The starting design was a 70-residue minibinder that laid an opening loop and two helices against an acyl-CoA thioesterase from Cardiobacteriaceae.

Target sequence: MYAHQTTIEVRWGDMDAYGHVNNTVFFRYFEMARFRYFEALNLCEDGVIPTIVLAAIECQFKRALVYPATIVVHTRVLDLGSSSLKMQAMIECEGELCAQATATMVWVDSQTHKPQKIPMQAREKIKAHEQFDKRADEYYSDC

Starting binder sequence: GAPLFLMSGLKPEQFNLQELEGMIDLAKEREEFLKSLKGRMTPSQFKFFMDLNRANLAAFEEVYERKKAQ

Computed backbone of the complex, before any changes:
């Protein structure tokens, strides 16, 4: 289902005084995974990273994390707009869902600070990676 | 209020002191991460991301200090 996975080691310093990973640290895990997703797709042109920013995020925290732990962040693109993409992510630890989020990312012109259209090559790379033609393929993998 | 593109939908007032400390730490870590990527950005990209992150950091620090003083 999810096209990309990022493995992260929970650090001792991620823990707060209540003995669990601080909920705000989950935003760091999601952010790391989004960056790894974009890097894996080589959305860079001539070694320059794209100017993509987070416009909105909604997160549901399901299970506390405790150091030590290894988590896997699963990420995918749900939808592509003209200048935006909607990403979904879930964090699992030992097969258990710990958190999930939906984020809206926007391509931005770094000089004008205004949204710009997703470059055609970037759009095509995302489509190929996500295999949108095959998204319902969980049962469809048998085809 | 909140910075336009980095943490839209997450307002500093929504967080308690411990969570604000976490958001401040996140912004500081992101600053170092952005510096490590400087060679993969144009000067305008680097300035844009750094300014955005510093604005987020300042917004969370302001609310943290206000709540801490209460």
């Amino acid at each position: 289902m999810y096209a990309h996975q990022t493995t992260i080691e929970v650090r001792w310093g991620d823990m707060d005084a209540y003995g669990h990973v601080n909920n705000t640290v989950f935003f760091r895990y999601f952010e790391m995974a989004r960056f790894r997703y974009f890097e894996a797709l080589n959305l860079c042109e001539d070694g320059v990273i794209p100017t993509i920013v987070l416009a909105a995020i909604e997160c549901q925290f399901k299970r506390a994390l405790v150091y030590p732990a290894t988590i896997v962040v699963h990420t995918r693109v749900l939808d592509l707009g003209s200048s935006s993409l909607k990403m979904q992510a879930m964090i699992e630890c030992e097969g258990e869902l710990c958190a999930q989020a939906t984020a809206t990312m926007v391509w931005v012109d770094s000089q004008t600070h205004k949204p710009q259209k997703i470059p055609m090559q970037a759009r095509e790379k995302i489509k190929a990676h996500e295999q949108f033609d095959k998204r319902a393929d969980e049962y469809y993998s048998d085809c | 209020g909140a910075p336009l593109f980095l943490m839209s939908g997450l307002k500093p007032e929504q967080f308690n002191l411990q969570e604000l400390e976490g958001m401040i730490d996140l912004a500081k870590e992101r600053e170092e991460f952005l510096k490590s990527l400087k060679g993969r950005m144009t000067p305008s990209q680097f300035k844009f991301f750094m300014d955005l992150n510093r604005a987020n950091l300042a917004a969370f620090e302001e609310v943290y200090e206000r709540k801490k003083a209460q």

All structures were computed rather than measured, and every effect reported here rests on how a model rated the predicted interface.

In the binder's opening loop, Ser8 hydrogen-bonded to the backbone of target Ala55, and Leu10 rested against target Phe27 and Ile57. The binder's first helix followed a helical face of the target: Glu29 formed salt bridges with target Arg11 and Arg28, Arg30 paired with target Glu31, and Phe33 and Leu37 covered target Phe35. From the connecting loop, binder Arg40 reached target Glu39 and Ile49. The second helix brought binder Ser44, Gln45, Phe48 and Phe49 to the strands and loops around target Thr51 and Ser110. This design was the first baseline, and each candidate was built on the best design so far.

In the model, Leu6Phe/Glu29Pro/Phe48Leu appeared to leave the binder far worse at binding. Proline in the first helix gave up the salt bridges to target Arg11 and Arg28 and, lacking a backbone NH, may have strained the helix. The smaller Leu48 lay against target Ser110 and His113 but missed Thr51, Val53 and Val108, which the ring had reached. Binder position 6 only grazed target Leu54 with either side chain.

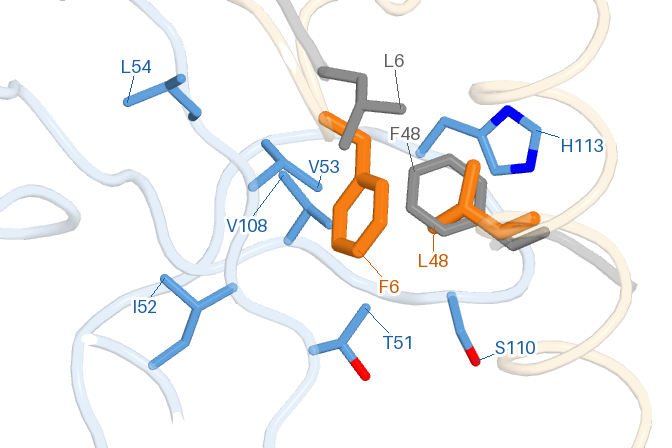
Phe48Leu and Leu6Phe near target Thr51, Val53, Leu54 and His113, with old side chains in gray, new ones in orange and target residues in blue. Throughout, dashed lines are the polar contacts of just the one model drawn; the text goes by what most predictions agree on, which may be fewer bonds.

Benchmarked against the baseline, Leu6Pro/Gln45Phe/Phe49Leu ranked far lower for predicted binding. Binder Gln45 had hydrogen-bonded to target Thr51 and the Ile49 backbone, whereas phenylalanine could only lean on Thr51 and Val53. Binder Phe48 lost its contact with both of those residues, Leu49 merely brushed target Val53, and Pro6 stayed peripheral. Replacing a hydrogen-bonding amide with a bulky ring probably disturbed the seating of the second helix.

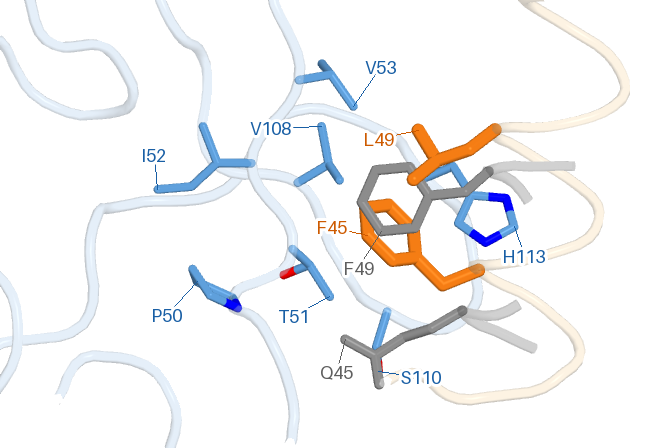
Gln45Phe and Phe49Leu beside target Thr51, Val53 and Ser110.

For the modelled complex, Gln18Trp/Met23Leu/Glu29Asp was affinity-reducing. In the first helix, Trp18 kept a hydrogen bond to target Asp16 and touched Ala17, but lost glutamine's contacts with target Tyr18 and Asn22. Leu23 met target Thr24 as methionine had. The shorter Asp29 made neither salt bridge, so weaker polar pairing may have contributed.

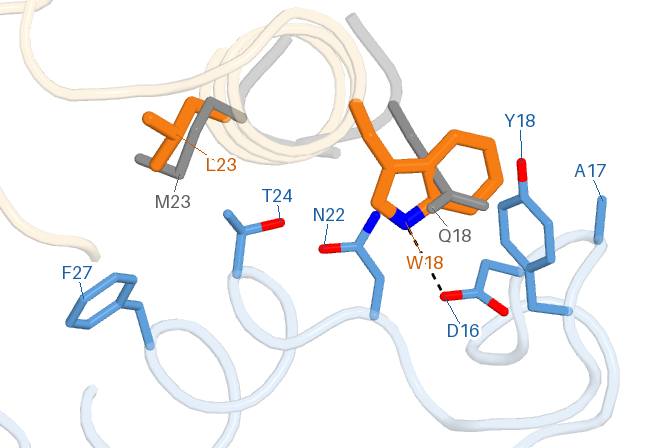
Gln18Trp and Met23Leu with target Asp16, Tyr18, Asn22 and Thr24.

Phe5Leu/Leu10Asn/Arg40Lys in the binder was predicted to weaken binding greatly. Polar Asn10 left the hydrophobic patch at target Phe27 and Ile57, although binder Leu5 and Met7 took up contacts there. Lys40 retained the backbone hydrogen bond to target Ile49 but not the salt bridge to Glu39, suggesting that a positive charge did not by itself reproduce arginine's reach and geometry.

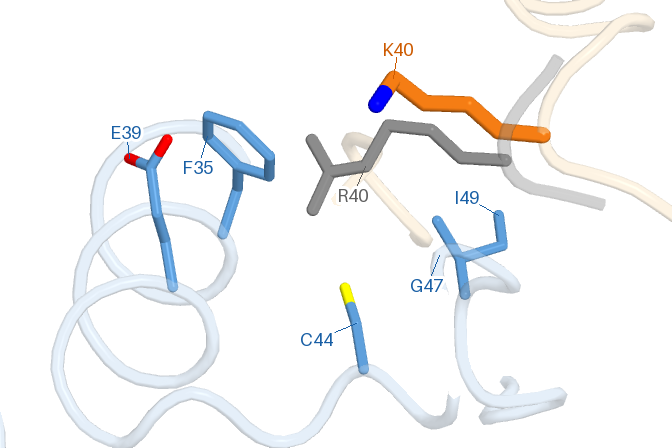
Arg40Lys near target Glu39 and Ile49.

Ser44Gln/Phe49Pro, applied to the baseline, yielded a far looser binder in the prediction. The model could not place it reliably, so its contacts are unknown. Binder Ser44 had hydrogen-bonded to target Ser110 and Phe49 had lain against target Thr51; proline within the second helix was a plausible source of disruption.

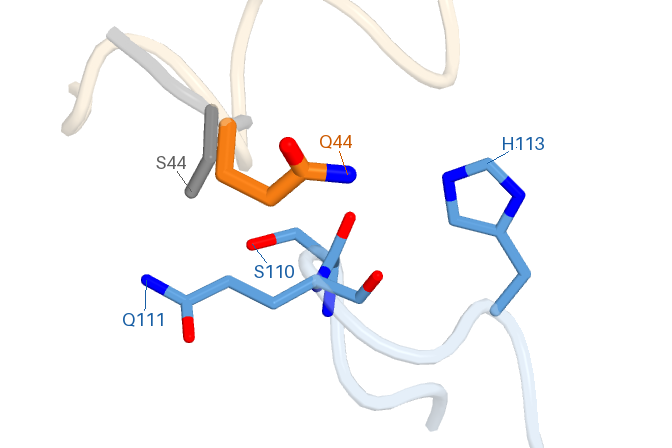
Ser44Gln, overlaid on the earlier design's pose, beside target Ser110, Gln111 and His113.

In the model, Leu26Phe/Glu29Asp left binding about the same, and the baseline was retained. Binder Phe26 extended leucine's contact with target Arg28 to Phe27 and Glu31. Asp29 kept a salt bridge to target Arg28 but not Arg11, and binder Arg30 lost its packing against target Glu31. Gains and losses may have cancelled; the Arg11 bridge, at least, looked dispensable in this setting.

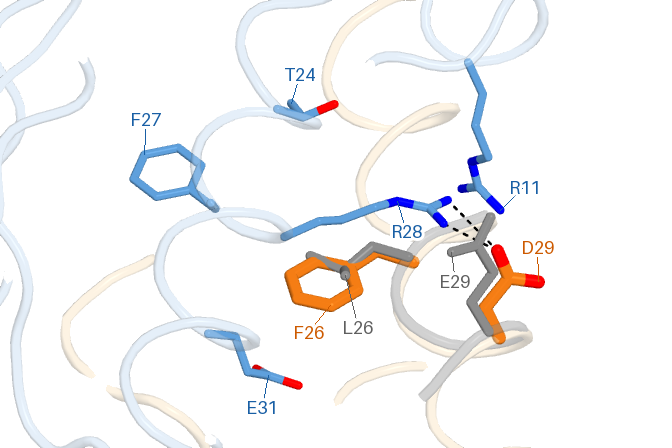
Leu26Phe and Glu29Asp with target Arg11, Phe27, Arg28 and Glu31.

The Leu10Met/Arg40Phe candidate ranked far below the baseline for predicted binding. Binder Met10 reached target Phe27 but not Ile57. Phe40 preserved the backbone hydrogen bond to target Ile49, which needs no particular side chain, while losing the packing there and the salt bridge to Glu39. New contacts from binder Met7 and Thr42 apparently did not compensate.

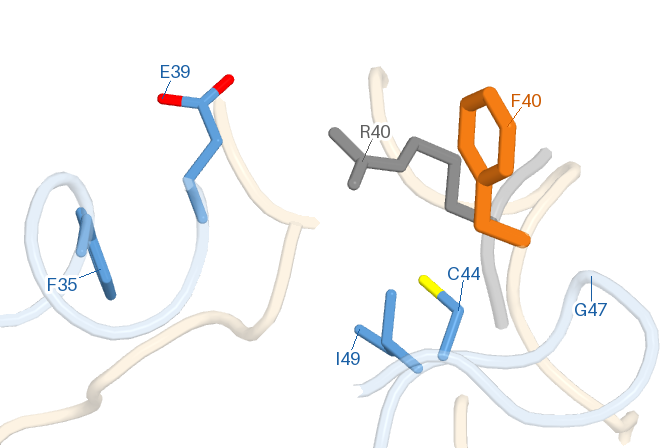
Arg40Phe near target Phe35, Glu39 and Ile49.

Met7Ala/Leu10Phe/Phe49His was computed to reduce affinity. Binder Phe10 still spanned target Phe27 and Ile57, and position 7 remained marginal. The more polar His49 only skimmed target Thr51, Ile52 and Val53. That loosened contact offered one explanation, although a poorer fit of the ring at binder position 10 could not be excluded.

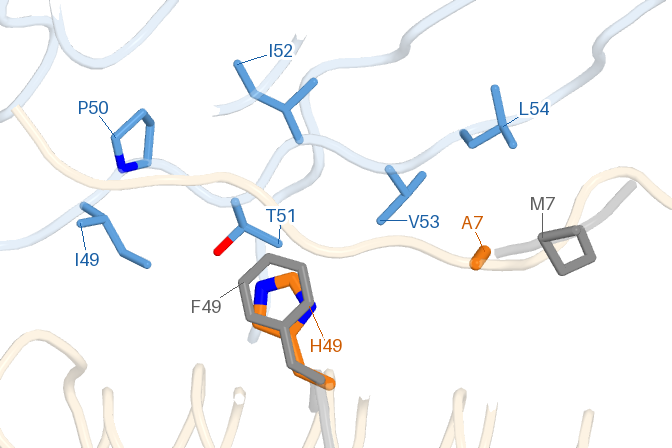
Phe49His and Met7Ala along target Thr51 to Leu54.

Arg30Tyr/Arg40Trp weakened predicted binding severely. No dependable placement emerged. The changes removed the binder's positive partners for target Glu31 and Glu39, and aromatic rings could not have replaced those salt bridges.

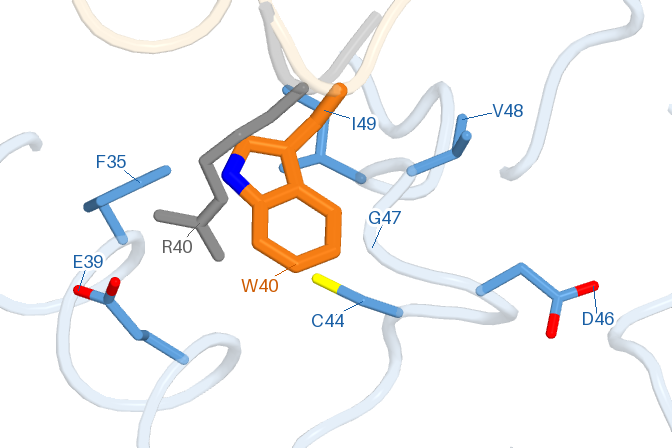
Arg40Trp, overlaid on the earlier design's pose, near target Phe35, Glu39 and Ile49.

Leu10Lys/Phe33Leu/Thr42Ile gave a binder expected to hold the target much more loosely. Charged Lys10 made no lasting contact with the hydrophobic surface of target Phe27 and Ile57, and Leu33 fell short of target Phe35. Ile42, in the connecting loop, settled against target Val48, but this probably counted for less than the packing surrendered.

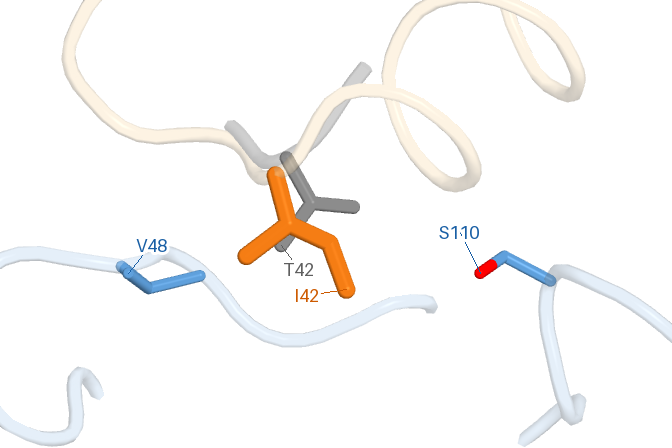
Thr42Ile beside target Val48 and Ser110.

In the model, Leu6Asp/Phe15Val/Arg40Ser appeared to make binding far worse. Its position on the target was uncertain. These loop changes put a charge where the binder had grazed target Leu54, shrank the side chain against target Thr24 and removed the partner of target Glu39; their shares could not be separated.

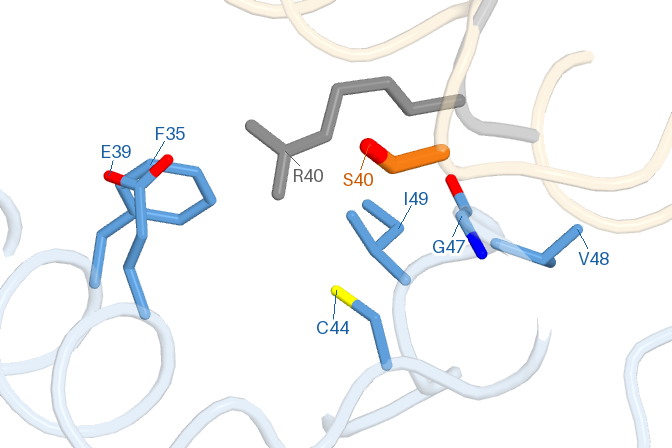
Arg40Ser, overlaid on the earlier design's pose, near target Glu39 and Ile49.

Set against the baseline, Phe5Tyr/Phe49Met ranked higher for predicted binding. Binder Tyr5, like phenylalanine, scarcely met target Leu54. Met49 lay against target Val53 instead of Thr51, and binder Thr42 gained contact with target Val48. A flexible nonpolar side chain may have suited the strand better than a rigid ring, but neither change was tested alone. Both were carried into the new baseline.

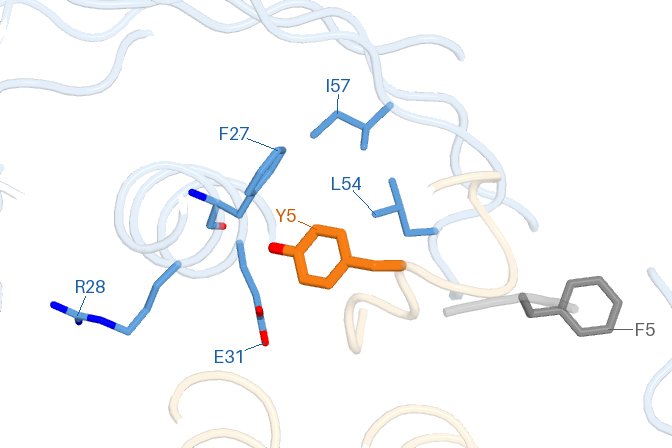
Phe5Tyr, with the old binder overlaid on the new pose, near target Phe27, Glu31 and Leu54.

For the computed complex, Gln45His/Phe48Thr reduced affinity sharply. The model found no trustworthy arrangement. Binder Gln45 had supplied hydrogen bonds to target Ile49 and Thr51, while Phe48 had spread across target Thr51, Val53, Val108, Ser110 and His113. Threonine was presumably too small to cover that surface, and histidine may have lacked glutamine's bonding geometry.

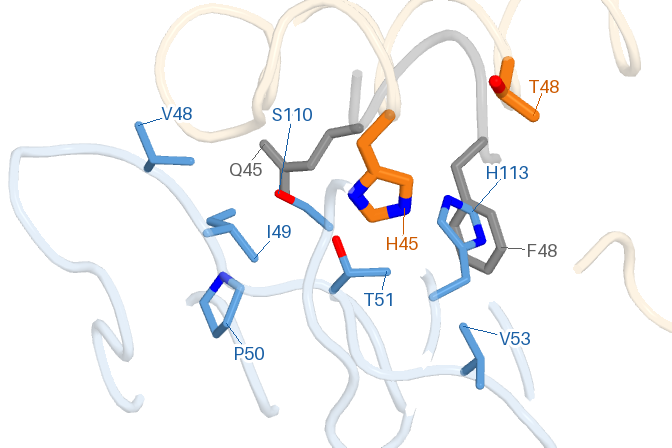
Gln45His and Phe48Thr with target Ile49, Thr51, Val53, Ser110 and His113.

Arg30Asp/Phe33Leu in the first helix was predicted to weaken binding. Binder Asp30 replaced the salt bridge to target Glu31 with a nearby negative charge, which would be expected to repel it. Binder Leu33 again failed to engage target Phe35.

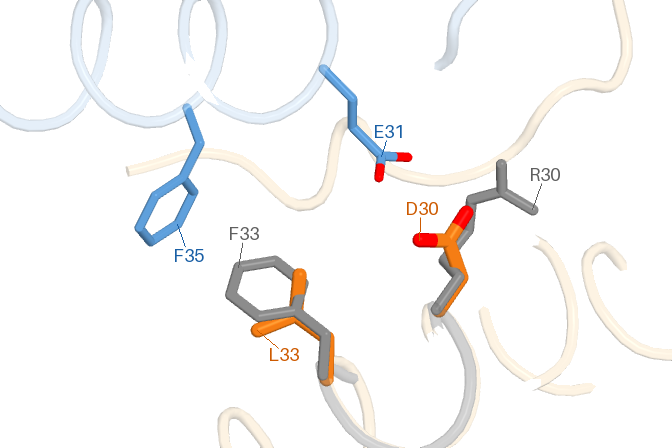
Arg30Asp and Phe33Leu facing target Glu31 and Phe35.

Phe33Leu/Leu37Phe, applied to the baseline, yielded a looser binder in the model. The swap moved the aromatic ring one helical turn along. Binder Phe37 touched target Phe35 as leucine had, but Leu33 did not, and binder Arg40 lost its salt bridge to target Glu39. The two helix positions therefore seemed not to be interchangeable.

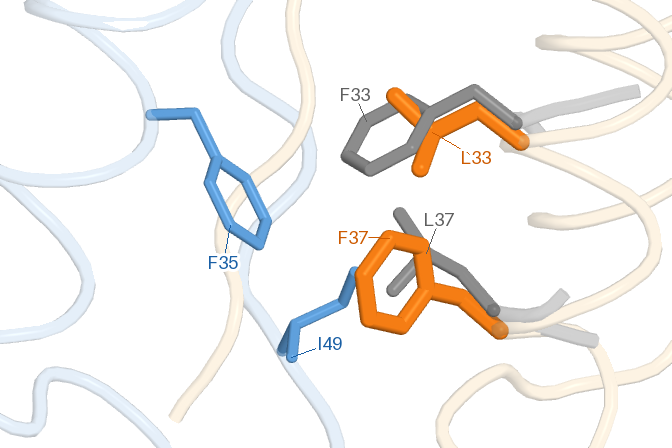
Leu37Phe and Phe33Leu near target Phe35 and Ile49.

In the model, Ser8Gly/Gln18Asp/Met49Leu appeared to leave the binder better at binding. In the baseline, binder Ser8 had touched target Leu54 and Ala56 and paired backbone to backbone with Ala55; Gly8 paired with target Ile57 instead, perhaps helped by glycine's conformational freedom. Binder Asp18 traded contacts with target Asp16 and Tyr18 for a backbone hydrogen bond to Asn22, and Leu49 rested on target Thr51. The contacts did not single out a cause, and all three changes entered the baseline. Leucine at binder position 49 had earlier accompanied a large predicted loss, which suggested that its companions or its context had been responsible.

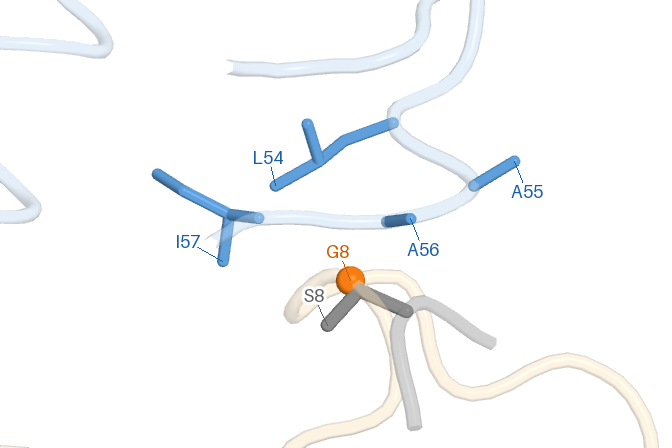
Ser8Gly beside target Leu54, Ala55, Ala56 and Ile57.

Compared with the baseline, Met7Phe/Arg40Gln/Phe48Arg ranked far lower for predicted binding. Its placement was too uncertain to interpret. Binder Met7 had been marginal, but neutral Gln40 could not form a salt bridge with target Glu39, and Arg48 put a charge where a ring had covered target Thr51, Val108 and His113.

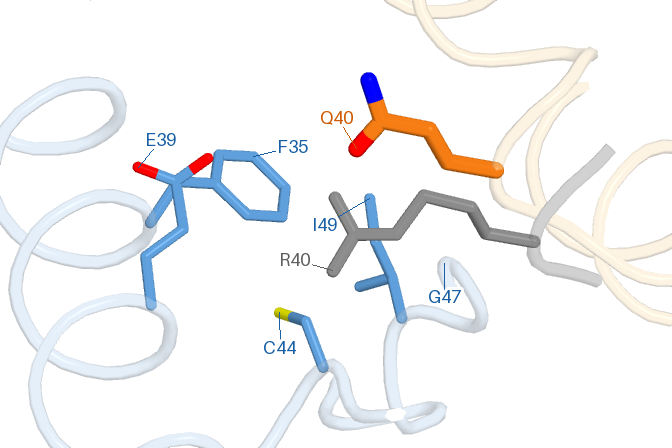
Arg40Gln, with target Phe35, Glu39 and Ile49.

Tyr5Phe/Gly8Phe was an affinity-reducing pair in the prediction. Binder Phe5 met target Glu31, while Phe8 lay across target Val53, Leu54 and Ala55, and its backbone hydrogen bond moved from Ile57 to Leu54. The loop gained packing but shifted along the strand, possibly into a less favorable register.

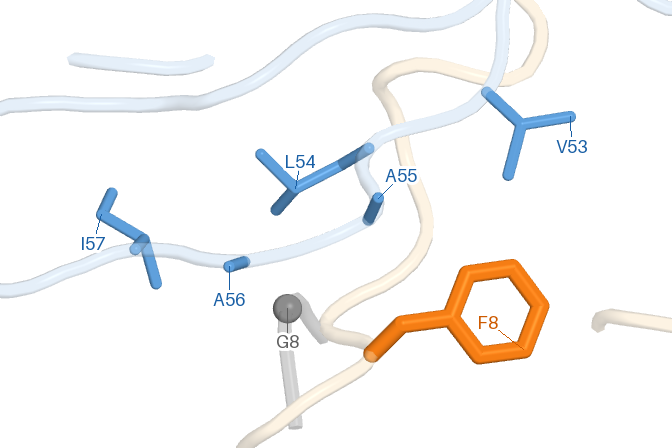
Gly8Phe along target Val53 to Ile57.

The best design overall was the baseline reached with Ser8Gly/Gln18Asp/Met49Leu. It differed from the start by Phe5Tyr/Ser8Gly/Gln18Asp/Phe49Leu, ranked higher for predicted binding and had a confidently modelled interface.

Final binder sequence: GAPLYLMGGLKPEQFNLDELEGMIDLAKEREEFLKSLKGRMTPSQFKFLMDLNRANLAAFEEVYERKKAQ

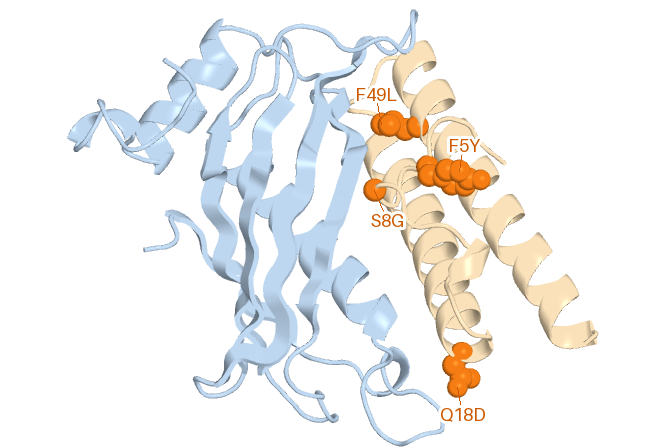
The whole final complex, with the target in pale blue, the binder in pale orange and side chains that differ from the start as orange spheres.

Because changes always came in groups, the preferences at single positions remain inferences. The predictions favored a binder that kept Leu10 against target Phe27 and Ile57, Phe33 and Leu37 over target Phe35, and the broad ring of Phe48 across target Thr51, Val108 and His113. Among polar contacts, they favored binder Arg30 opposite target Glu31, an acidic residue at binder position 29 facing target Arg28, and Gln45 hydrogen-bonded to target Ile49 and Thr51. They also favored Arg40 between target Glu39 and Ile49, since every candidate replacing it fared far worse.

The predicted gains came with a small residue at binder position 8 beside the target strand and methionine or leucine at position 49, together with Tyr5 and, later, Asp18. The predictions disfavored prolines in the binder's helices, polar or charged residues at its positions 10 and 48, a smaller side chain at 33, a negative charge facing target Glu31, and bulk added at the expense of an existing hydrogen bond or salt bridge.